# Reading a three-helix binder against a phosphodiesterase

The target is a 3',5'-cyclic-nucleotide phosphodiesterase from Hyphomicrobiaceae, and the sequence shown may be only one domain of it. The binder is a small protein of 88 residues, folded as three helices.

Target sequence: MNSIQRSGMVVAFVSAMGLSALLSGAHAQANCVKYGNLALKQAREYEQRKCGPMDARWSTDLKAHISWCSSVGPTQWRGELKKRAEVLSKCAG

Starting binder sequence: NRRRRRRRRERLAEEYDEESRRFAELVRSGRASPRELLRQYARVSRAFAPYARALLQGGDEVDDDELEYAREDAAQFAQYRRQVRAAQ

Predicted starting complex, target first:
Amino acid sequence: MNSIQRSGMVVAFVSAMGLSALLSGAHAQANCVKYGNLALKQAREYEQRKCGPMDARWSTDLKAHISWCSSVGPTQWRGELKKRAEVLSKCAG
Amino acid sequence: NRRRRRRRRERLAEEYDEESRRFAELVRSGRASPRELLRQYARVSRAFAPYARALLQGGDEVDDDELEYAREDAAQFAQYRRQVRAAQ
């Protein structure tokens, strides 16, 4: 929940708030939260199936995945999901 | 040829990603004005269009999930355009 003095309370003003809510990247933020949860699920599966060594790609730190997603573009974080899925599909765990 | 088309799609993806990253950075800063946010979002939309066209022209060279992601993004940009028109 953002305050009006911080980005969270911008919703209180009609024209600026309507455009600001759209442009604050509500869908961009939701995308990276969704990405982070998917990445965490993949990392937990990789760990449980003992597919290989744990590294940053397979981190179980949710916030790290969300932060990384926020620092890259949509084709990049979508590509990362695909890379993990490909590794998991070959894992004999 | 196929490799030239792939490199072009990759370049367009990079440009779309770069503009998207800049928008996310402005949002994250918490200090961008509405005008700055609008300007940068328009840049993201302009970078998306040629990337989306290249995907549609790629036929079987492009994965179905890439096309589905692009359709989702296209819907968001279309909704944005409708909201901007309605506010005028």

What does the site look like? Most of it is a long helical stretch of the target rich in greasy side chains, including Val14, Leu19, Leu22 and Leu23, with the polar Ser24 and His27 further along. A second stretch runs through a loop at Val72 and Gly73 into a helix with Pro74, Thr75 and Gln76. Basic residues, Lys34, Arg78 and Lys82, offer positive charge.

How does the starting binder sit there? Its helix 1 runs along the Ser70 to Gln76 stretch and reaches Leu23 and Ser24 through Phe23. Helix 2 meets Leu19 and Leu23 through Leu38 and Tyr41. Near helix 3, Asp73 pairs with the target's Arg78, and Asp63, in a loop, pairs with Lys82.

How are effects judged? Nothing here is measured in a laboratory: the structures are computed, and each effect is called from how a structure prediction model scores the interface. Each variant is compared with the reference, the best design so far, which at first is the starting binder.

## Helix 1 along the Thr75 loop

What happens when R21L replaces a long, charged side chain in the middle of helix 1 with a shorter, greasy one?

Result: The swap is predicted to be neutral, and the reference stays as it is. Arg21 lies against the target's Ser71 and Val72, and Leu21 touches the same two residues. A likely reading is that this contact depends on the carbon part of the side chain more than on its charge.

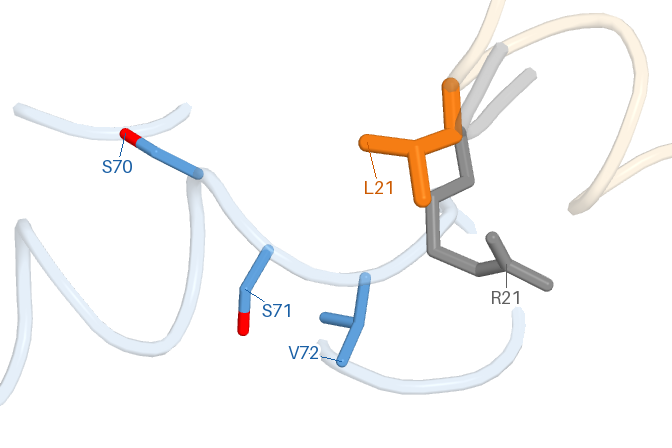
Close-up of R21L, with the old side chain in gray, the new one in orange and the target's Ser70, Ser71 and Val72 in blue. Throughout, dashed lines are the polar contacts of just the one model drawn; the text follows the consensus of the predictions, so the two can differ.

Can Asp17, also on helix 1, give up its negative charge through D17Q?

Result: Computed binding goes down by a large margin, so Asp17 is kept. In the reference, Asp17 sits against the target's Gly73, Thr75 and Gln76, and its side chain hydrogen-bonds to both the backbone and the side chain of Thr75. The model cannot place the variant with confidence, so its new contacts cannot be read. Glutamine is longer and uncharged, which probably suits this spot less well than a short acid.

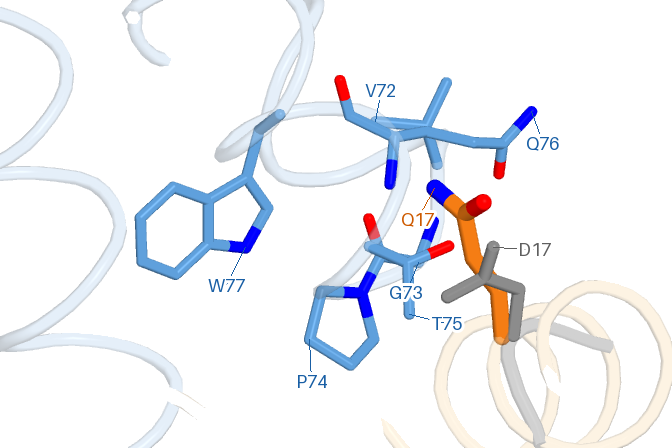
Close-up of D17Q, the variant laid onto the earlier design's pose, with the target's Val72, Gly73, Pro74, Thr75, Gln76 and Trp77.

## Helix 3 and Phe23 near His27

What do two swaps on helix 3 do together, Q76F, which brings in an aromatic ring, and Q83A, which trims a polar side chain?

Result: This variant is predicted to bind better and becomes the new reference, carrying both swaps forward. Gln76 makes only slight contact with the target's His27, whereas Phe76 lies against His27 and Ala30. Gln83 has no lasting contact, and Ala83 just grazes Ser20 and Leu23. The binder also shifts, and Arg21 gains a hydrogen bond to the target's Gln76. The larger, greasier Phe76 is a plausible source of the gain, but the two swaps are not tested apart.

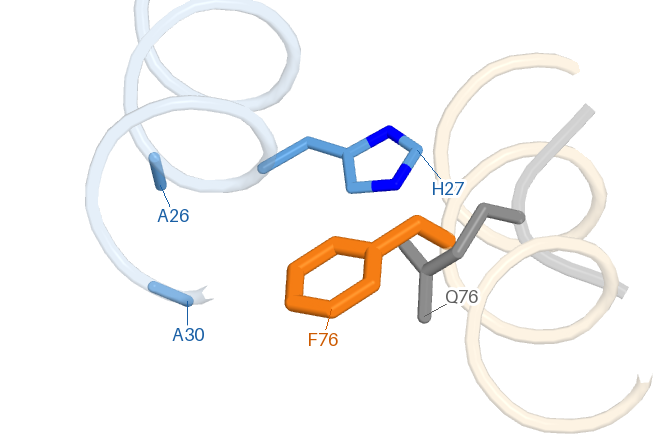
Close-up of Q76F, with the target's Ala26, His27 and Ala30.

How does the reference respond when two of its rings go at once, F23I on helix 1 and F77S on helix 3?

Result: The pair is predicted to be strongly deleterious, and the reference is unchanged. Phe23 rests on the target's Ser24 and Phe77 on His27. Neither replacement is placed with confidence. Both swaps remove an aromatic surface, which may be the common cause, but nothing here separates their shares.

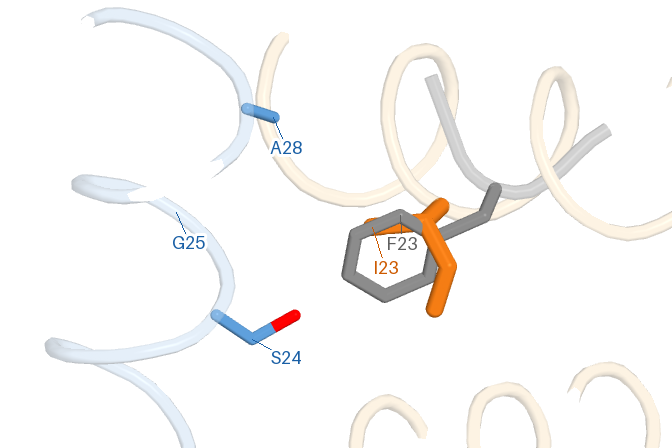
Close-up of F23I, with the target's Ser24, Gly25 and Ala28.

## Tyr41 and the surroundings of His27

Does a long, positively charged side chain serve in the middle of helix 2, as Y41K proposes?

Result: The variant is predicted to bind worse, and Tyr41 stays. Tyr41 touches the target's Ser24 and His27 and hydrogen-bonds to His27, while Lys41 keeps only the Ser24 contact. Elsewhere, Asp73 loses its hydrogen bond to His27, and Glu72 its salt bridge with the target's Lys34. Lysine has no aromatic ring to lay against His27, which probably accounts for part of the drop.

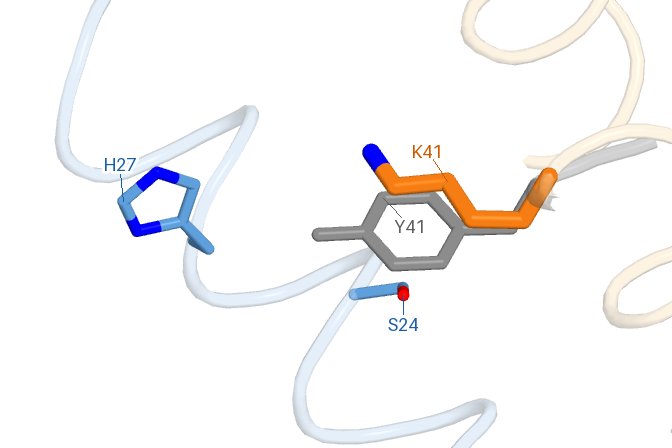
Close-up of Y41K, with the target's Ser24 and His27.

Can histidine stand in at two positions together, D17H on helix 1 and Y41H on helix 2?

Result: Computed binding goes down steeply, and neither swap is kept. The reference has Asp17 bonded to the target's Thr75 and Tyr41 bonded to His27; in the variant, neither histidine has a trustworthy position. Losing the acid at 17 is a reasonable suspect, since D17Q alone also fares far worse, but the part played by Y41H remains open.

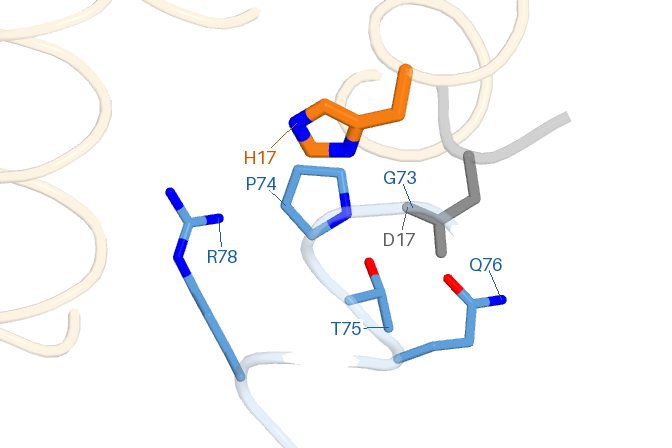
Close-up of D17H, with the target's Gly73, Pro74, Thr75, Gln76 and Arg78.

What if the two neighboring rings of helix 3 turn more polar, through F76H and F77N?

Result: This double swap is predicted to be deleterious, and by a wide margin, so both phenylalanines remain. Phe76 covers the target's His27 and Ala30, and Phe77 also touches His27. The model offers no dependable placement for either new side chain. Greasy surface is reduced at both positions, a likely reason for the fall, though the blame cannot be divided.

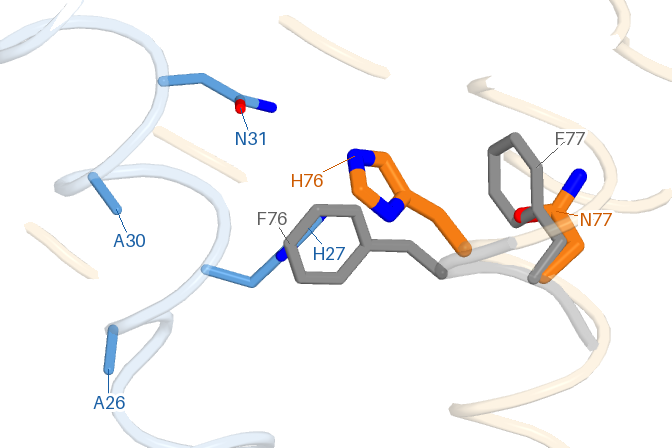
Close-up of F76H and F77N, with the target's Ala26, His27, Ala30 and Asn31.

Is an uncharged polar side chain acceptable at the helix 2 tyrosine, as in Y41Q?

Result: The change is predicted to be neutral, and the reference holds. Gln41 gives up the target's His27 and Ser24, but its side chain hydrogen-bonds to the backbone of Leu22 and it touches Leu23. The whole binder shifts as well, with some contacts of Phe23, Pro34 and Leu38 exchanged or lost. The new hydrogen bond may make up for the one Tyr41 had with His27.

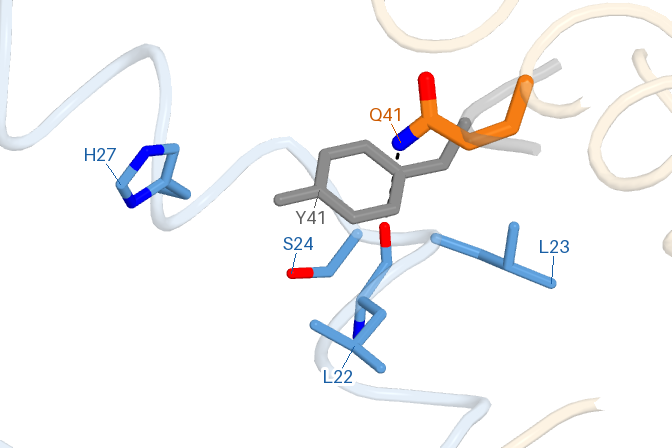
Close-up of Y41Q, with the target's Leu22, Leu23, Ser24 and His27.

What follows from Y41S, a much smaller side chain on helix 2, combined with Q79I, a greasy one on helix 3?

Result: The variant is predicted to bind worse, and the reference is retained. Ser41 only grazes the target's Ser24 and loses His27 altogether. Position 79 changes little, with slight contact to Leu23 before and after. Phe76 gains Leu23 and Ser24, yet Leu38 loses Ser20 and Ala21, and Asp73 loses its hydrogen bond to His27. Serine is probably too short to replace tyrosine here, although Q79I may contribute.

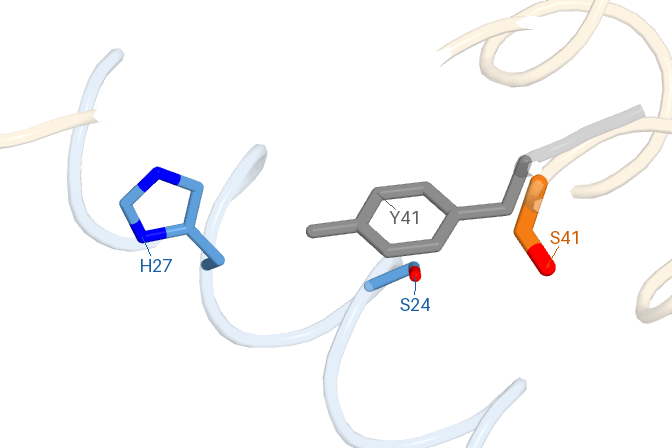
Close-up of Y41S, with the target's Ser24 and His27.

How do two polar replacements on helix 3, D73S and F77Q, fare together?

Result: Computed binding goes down sharply, and both original residues stay. Asp73 forms a salt bridge with the target's Arg78 and hydrogen-bonds to His27, which Phe77 also touches. No confident placement exists for the variant. Serine cannot supply the charge that pairs with Arg78, a probable part of the loss, but F77Q changes at the same time.

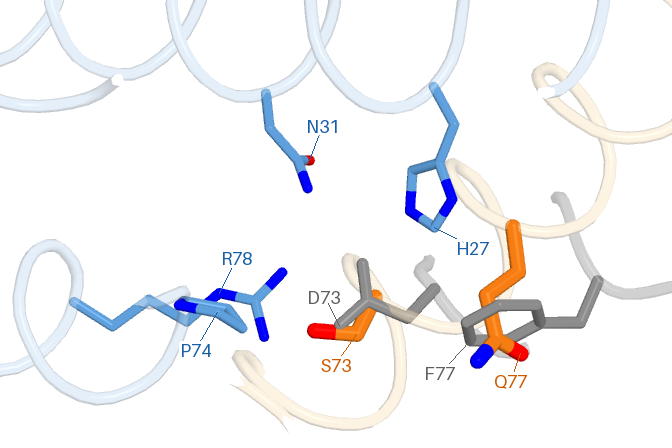
Close-up of D73S and F77Q, the variant laid onto the earlier design's pose, with the target's His27, Asn31, Pro74 and Arg78.

## Leu38 and the helix 3 face

Does the branching of a greasy side chain matter on helix 2, where L38I keeps the size the same?

Result: The swap is predicted to be neutral, so the reference does not move. Leu38 and Ile38 both touch the target's Met17, Ser20 and Ala21. Similar size and greasiness probably explain why the two are interchangeable.

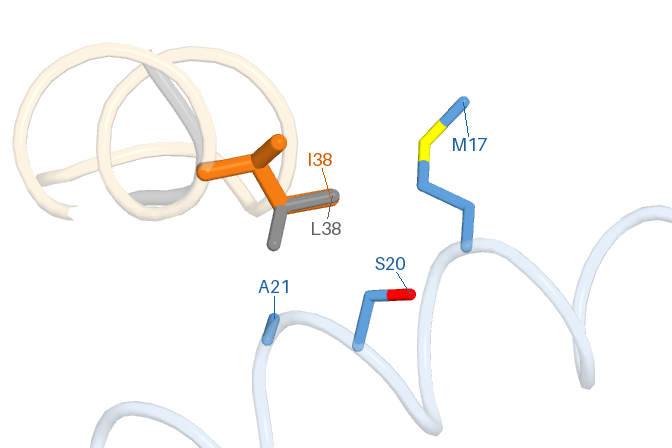
Close-up of L38I, with the target's Met17, Ser20 and Ala21.

What does charge do at that same position when L38R arrives together with Y80N on helix 3?

Result: The combination is predicted to bind far worse, and neither swap is adopted. Arg38 keeps the target's Met17 but loses Ser20 and Ala21. Asn80 hydrogen-bonds to Ser20, where Tyr80 had rested against it. Tyr41 also loses His27, and Glu72 its salt bridge with Lys34. Both swaps take greasy surface away from the interface, which may underlie the loss, but their effects are not separated.

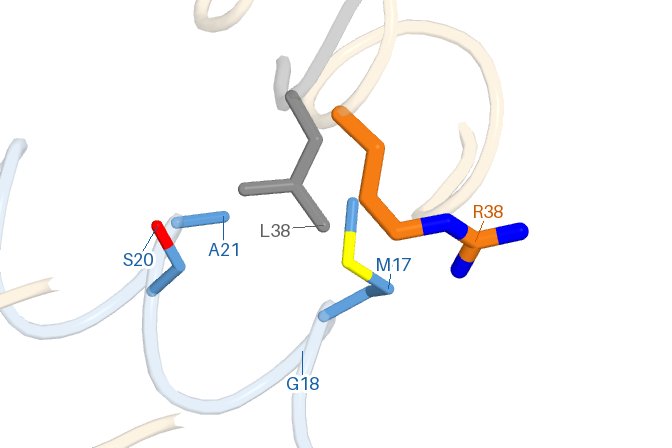
Close-up of L38R, with the target's Met17, Gly18, Ser20 and Ala21.

What if Asp73 on helix 3 becomes greasy, through D73L alone?

Result: This single swap is predicted to be strongly deleterious, and Asp73 remains. In the reference it pairs with the target's Arg78 and both touches and hydrogen-bonds to His27. The variant has no confident placement. Leucine has a similar size but no charge, so the lost pairing with Arg78 is the likeliest reason.

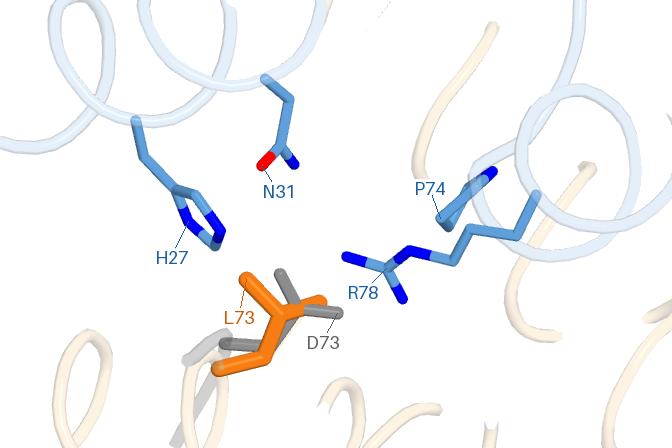
Close-up of D73L, the variant laid onto the earlier design's pose, with the target's His27, Asn31, Pro74 and Arg78.

How does L38I on helix 2 behave when F76G also strips the side chain from helix 3?

Result: Computed binding goes down by a large margin, and the reference is kept. The binder shifts, and neither Ile38 nor Gly76 holds a steady contact with the target; Phe76 had covered His27 and Ala30. Since L38I alone is neutral, suspicion falls on F76G, probably because glycine leaves no ring to fill that space, or on the two swaps acting together.

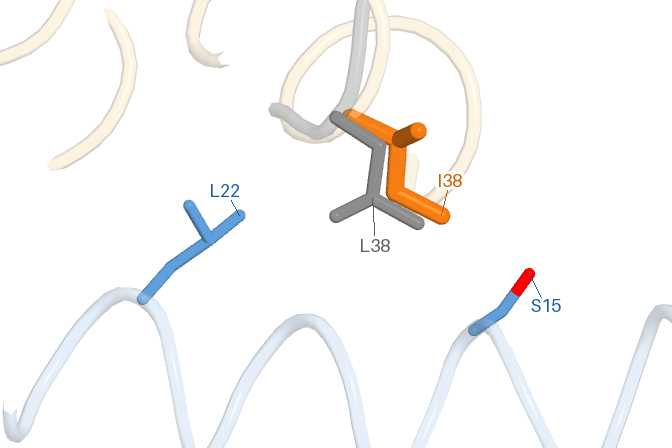
Close-up of L38I, the old binder laid onto the new pose, with the target's Ser15 and Leu22.

## Outer contacts and the start of helix 2

What comes of R28N, a shorter side chain near the end of helix 1, paired with Y51W, a bigger ring on helix 2?

Result: The pair is predicted to bind worse, and the reference stands. Arg28 hydrogen-bonds to the backbone of the target's Ser70, while Asn28 barely reaches that residue. Trp51 stays against Thr75, as Tyr51 did. The shorter reach of asparagine is the more visible loss, but a cost from tryptophan cannot be excluded.

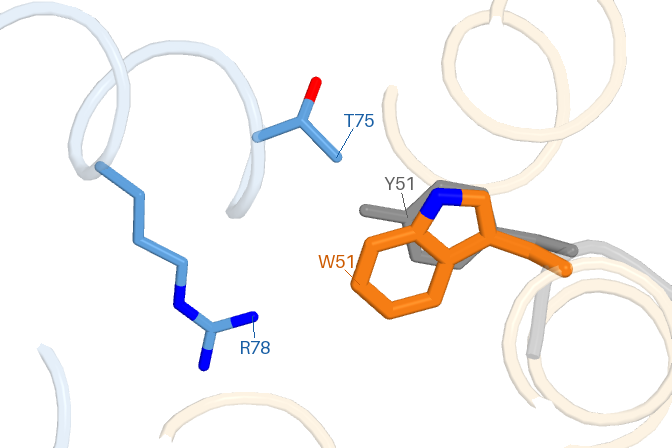
Close-up of Y51W, with the target's Thr75 and Arg78.

Can the start of helix 2 take a long, charged residue in place of a rigid one, as P34R asks?

Result: The variant is predicted to bind better, and P34R joins the reference. Pro34 touches the target's Met17, whereas Arg34 lies along Leu23. The binder shifts, so that Phe23 and Leu37 also meet Leu23 and Val27 meets Ser24, while Leu38 lets go of Ser20 and Ala21. Arginine's longer side chain may help it reach Leu23, but the contacts show both gains and losses and do not fully explain the result.

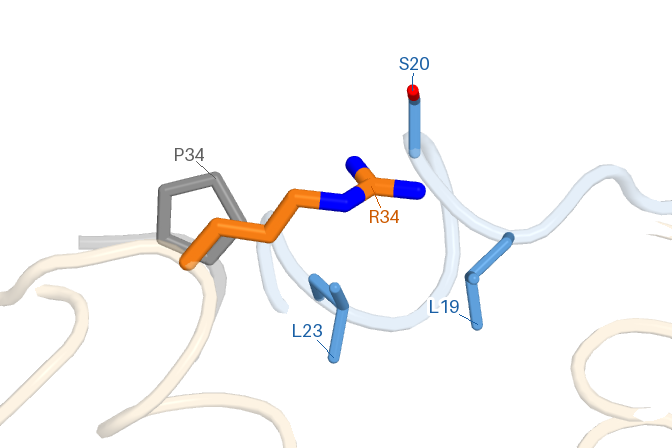
Close-up of P34R, the old binder laid onto the new pose, with the target's Leu19, Ser20 and Leu23.

Is there room for a large ring at a small position on helix 3, as A75F supposes?

Result: The swap is predicted to be neutral, and Ala75 is kept. Ala75 touches the target's Val14; Phe75 has no steady contact, and Phe76 and Gln79 lose Val14 too. Gln79 also gives up its hydrogen bond to the backbone of Met17. The contacts suggest a loss that the prediction does not show, and nothing here explains why.

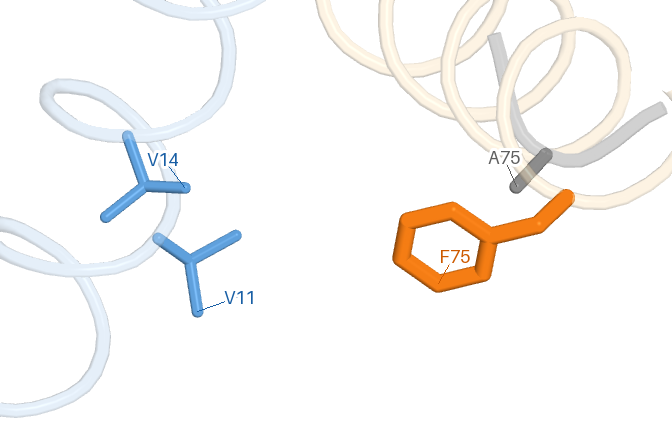
Close-up of A75F, with the target's Val11 and Val14.

## The best design as a whole

Which design comes out on top? It is the starting binder with Q76F, Q83A and P34R, and it is predicted to bind far better than the start.

Final binder sequence: NRRRRRRRRERLAEEYDEESRRFAELVRSGRASRRELLRQYARVSRAFAPYARALLQGGDEVDDDELEYAREDAAFFAQYRRAVRAAQ

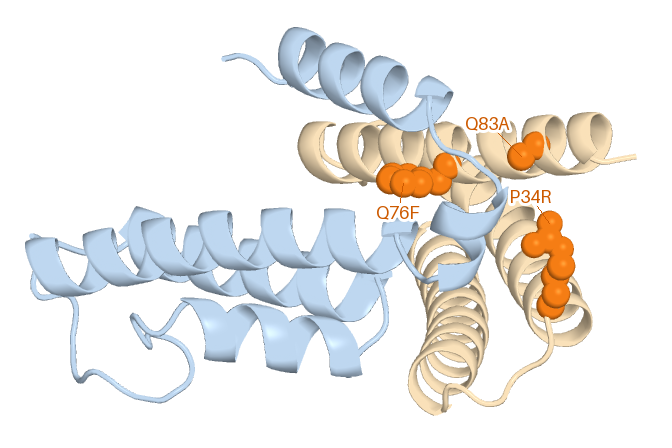
The whole final complex, with the target in pale blue, the binder in pale orange and the side chains that differ from the start shown as orange spheres.

## What this target wants from a binder

Where do the predictions favor charge? They favor acids at two binder positions: Asp17, bonded to the target's Thr75, and Asp73, paired with Arg78 and bonded to His27. An uncharged replacement alone at either one is predicted to be far worse.

Where do they favor greasy or aromatic surface? Around the target's His27, they favor phenylalanine at 76, with the caution that every swap there came with another. Phe77 looks important too, since all three polar replacements sit in far worse variants, but none was tried alone. At 38, leucine and isoleucine serve equally well; arginine appears only in a far worse pair.

Where is there freedom? Position 41 accepts tyrosine or glutamine, while lysine alone is predicted to be worse. Position 21 took leucine without cost in the starting binder, before Arg21 gained its bond to the target's Gln76. Position 75 tolerates alanine or phenylalanine, and arginine is favored over proline at 34.

What is best avoided? The predictions speak against removing the acids at 17 and 73, and advise caution about shrinking or polarizing the rings that face His27. The separate roles of Phe23, Arg28, Tyr51, Gln79 and Tyr80 remain unsettled, because each was changed only alongside another residue.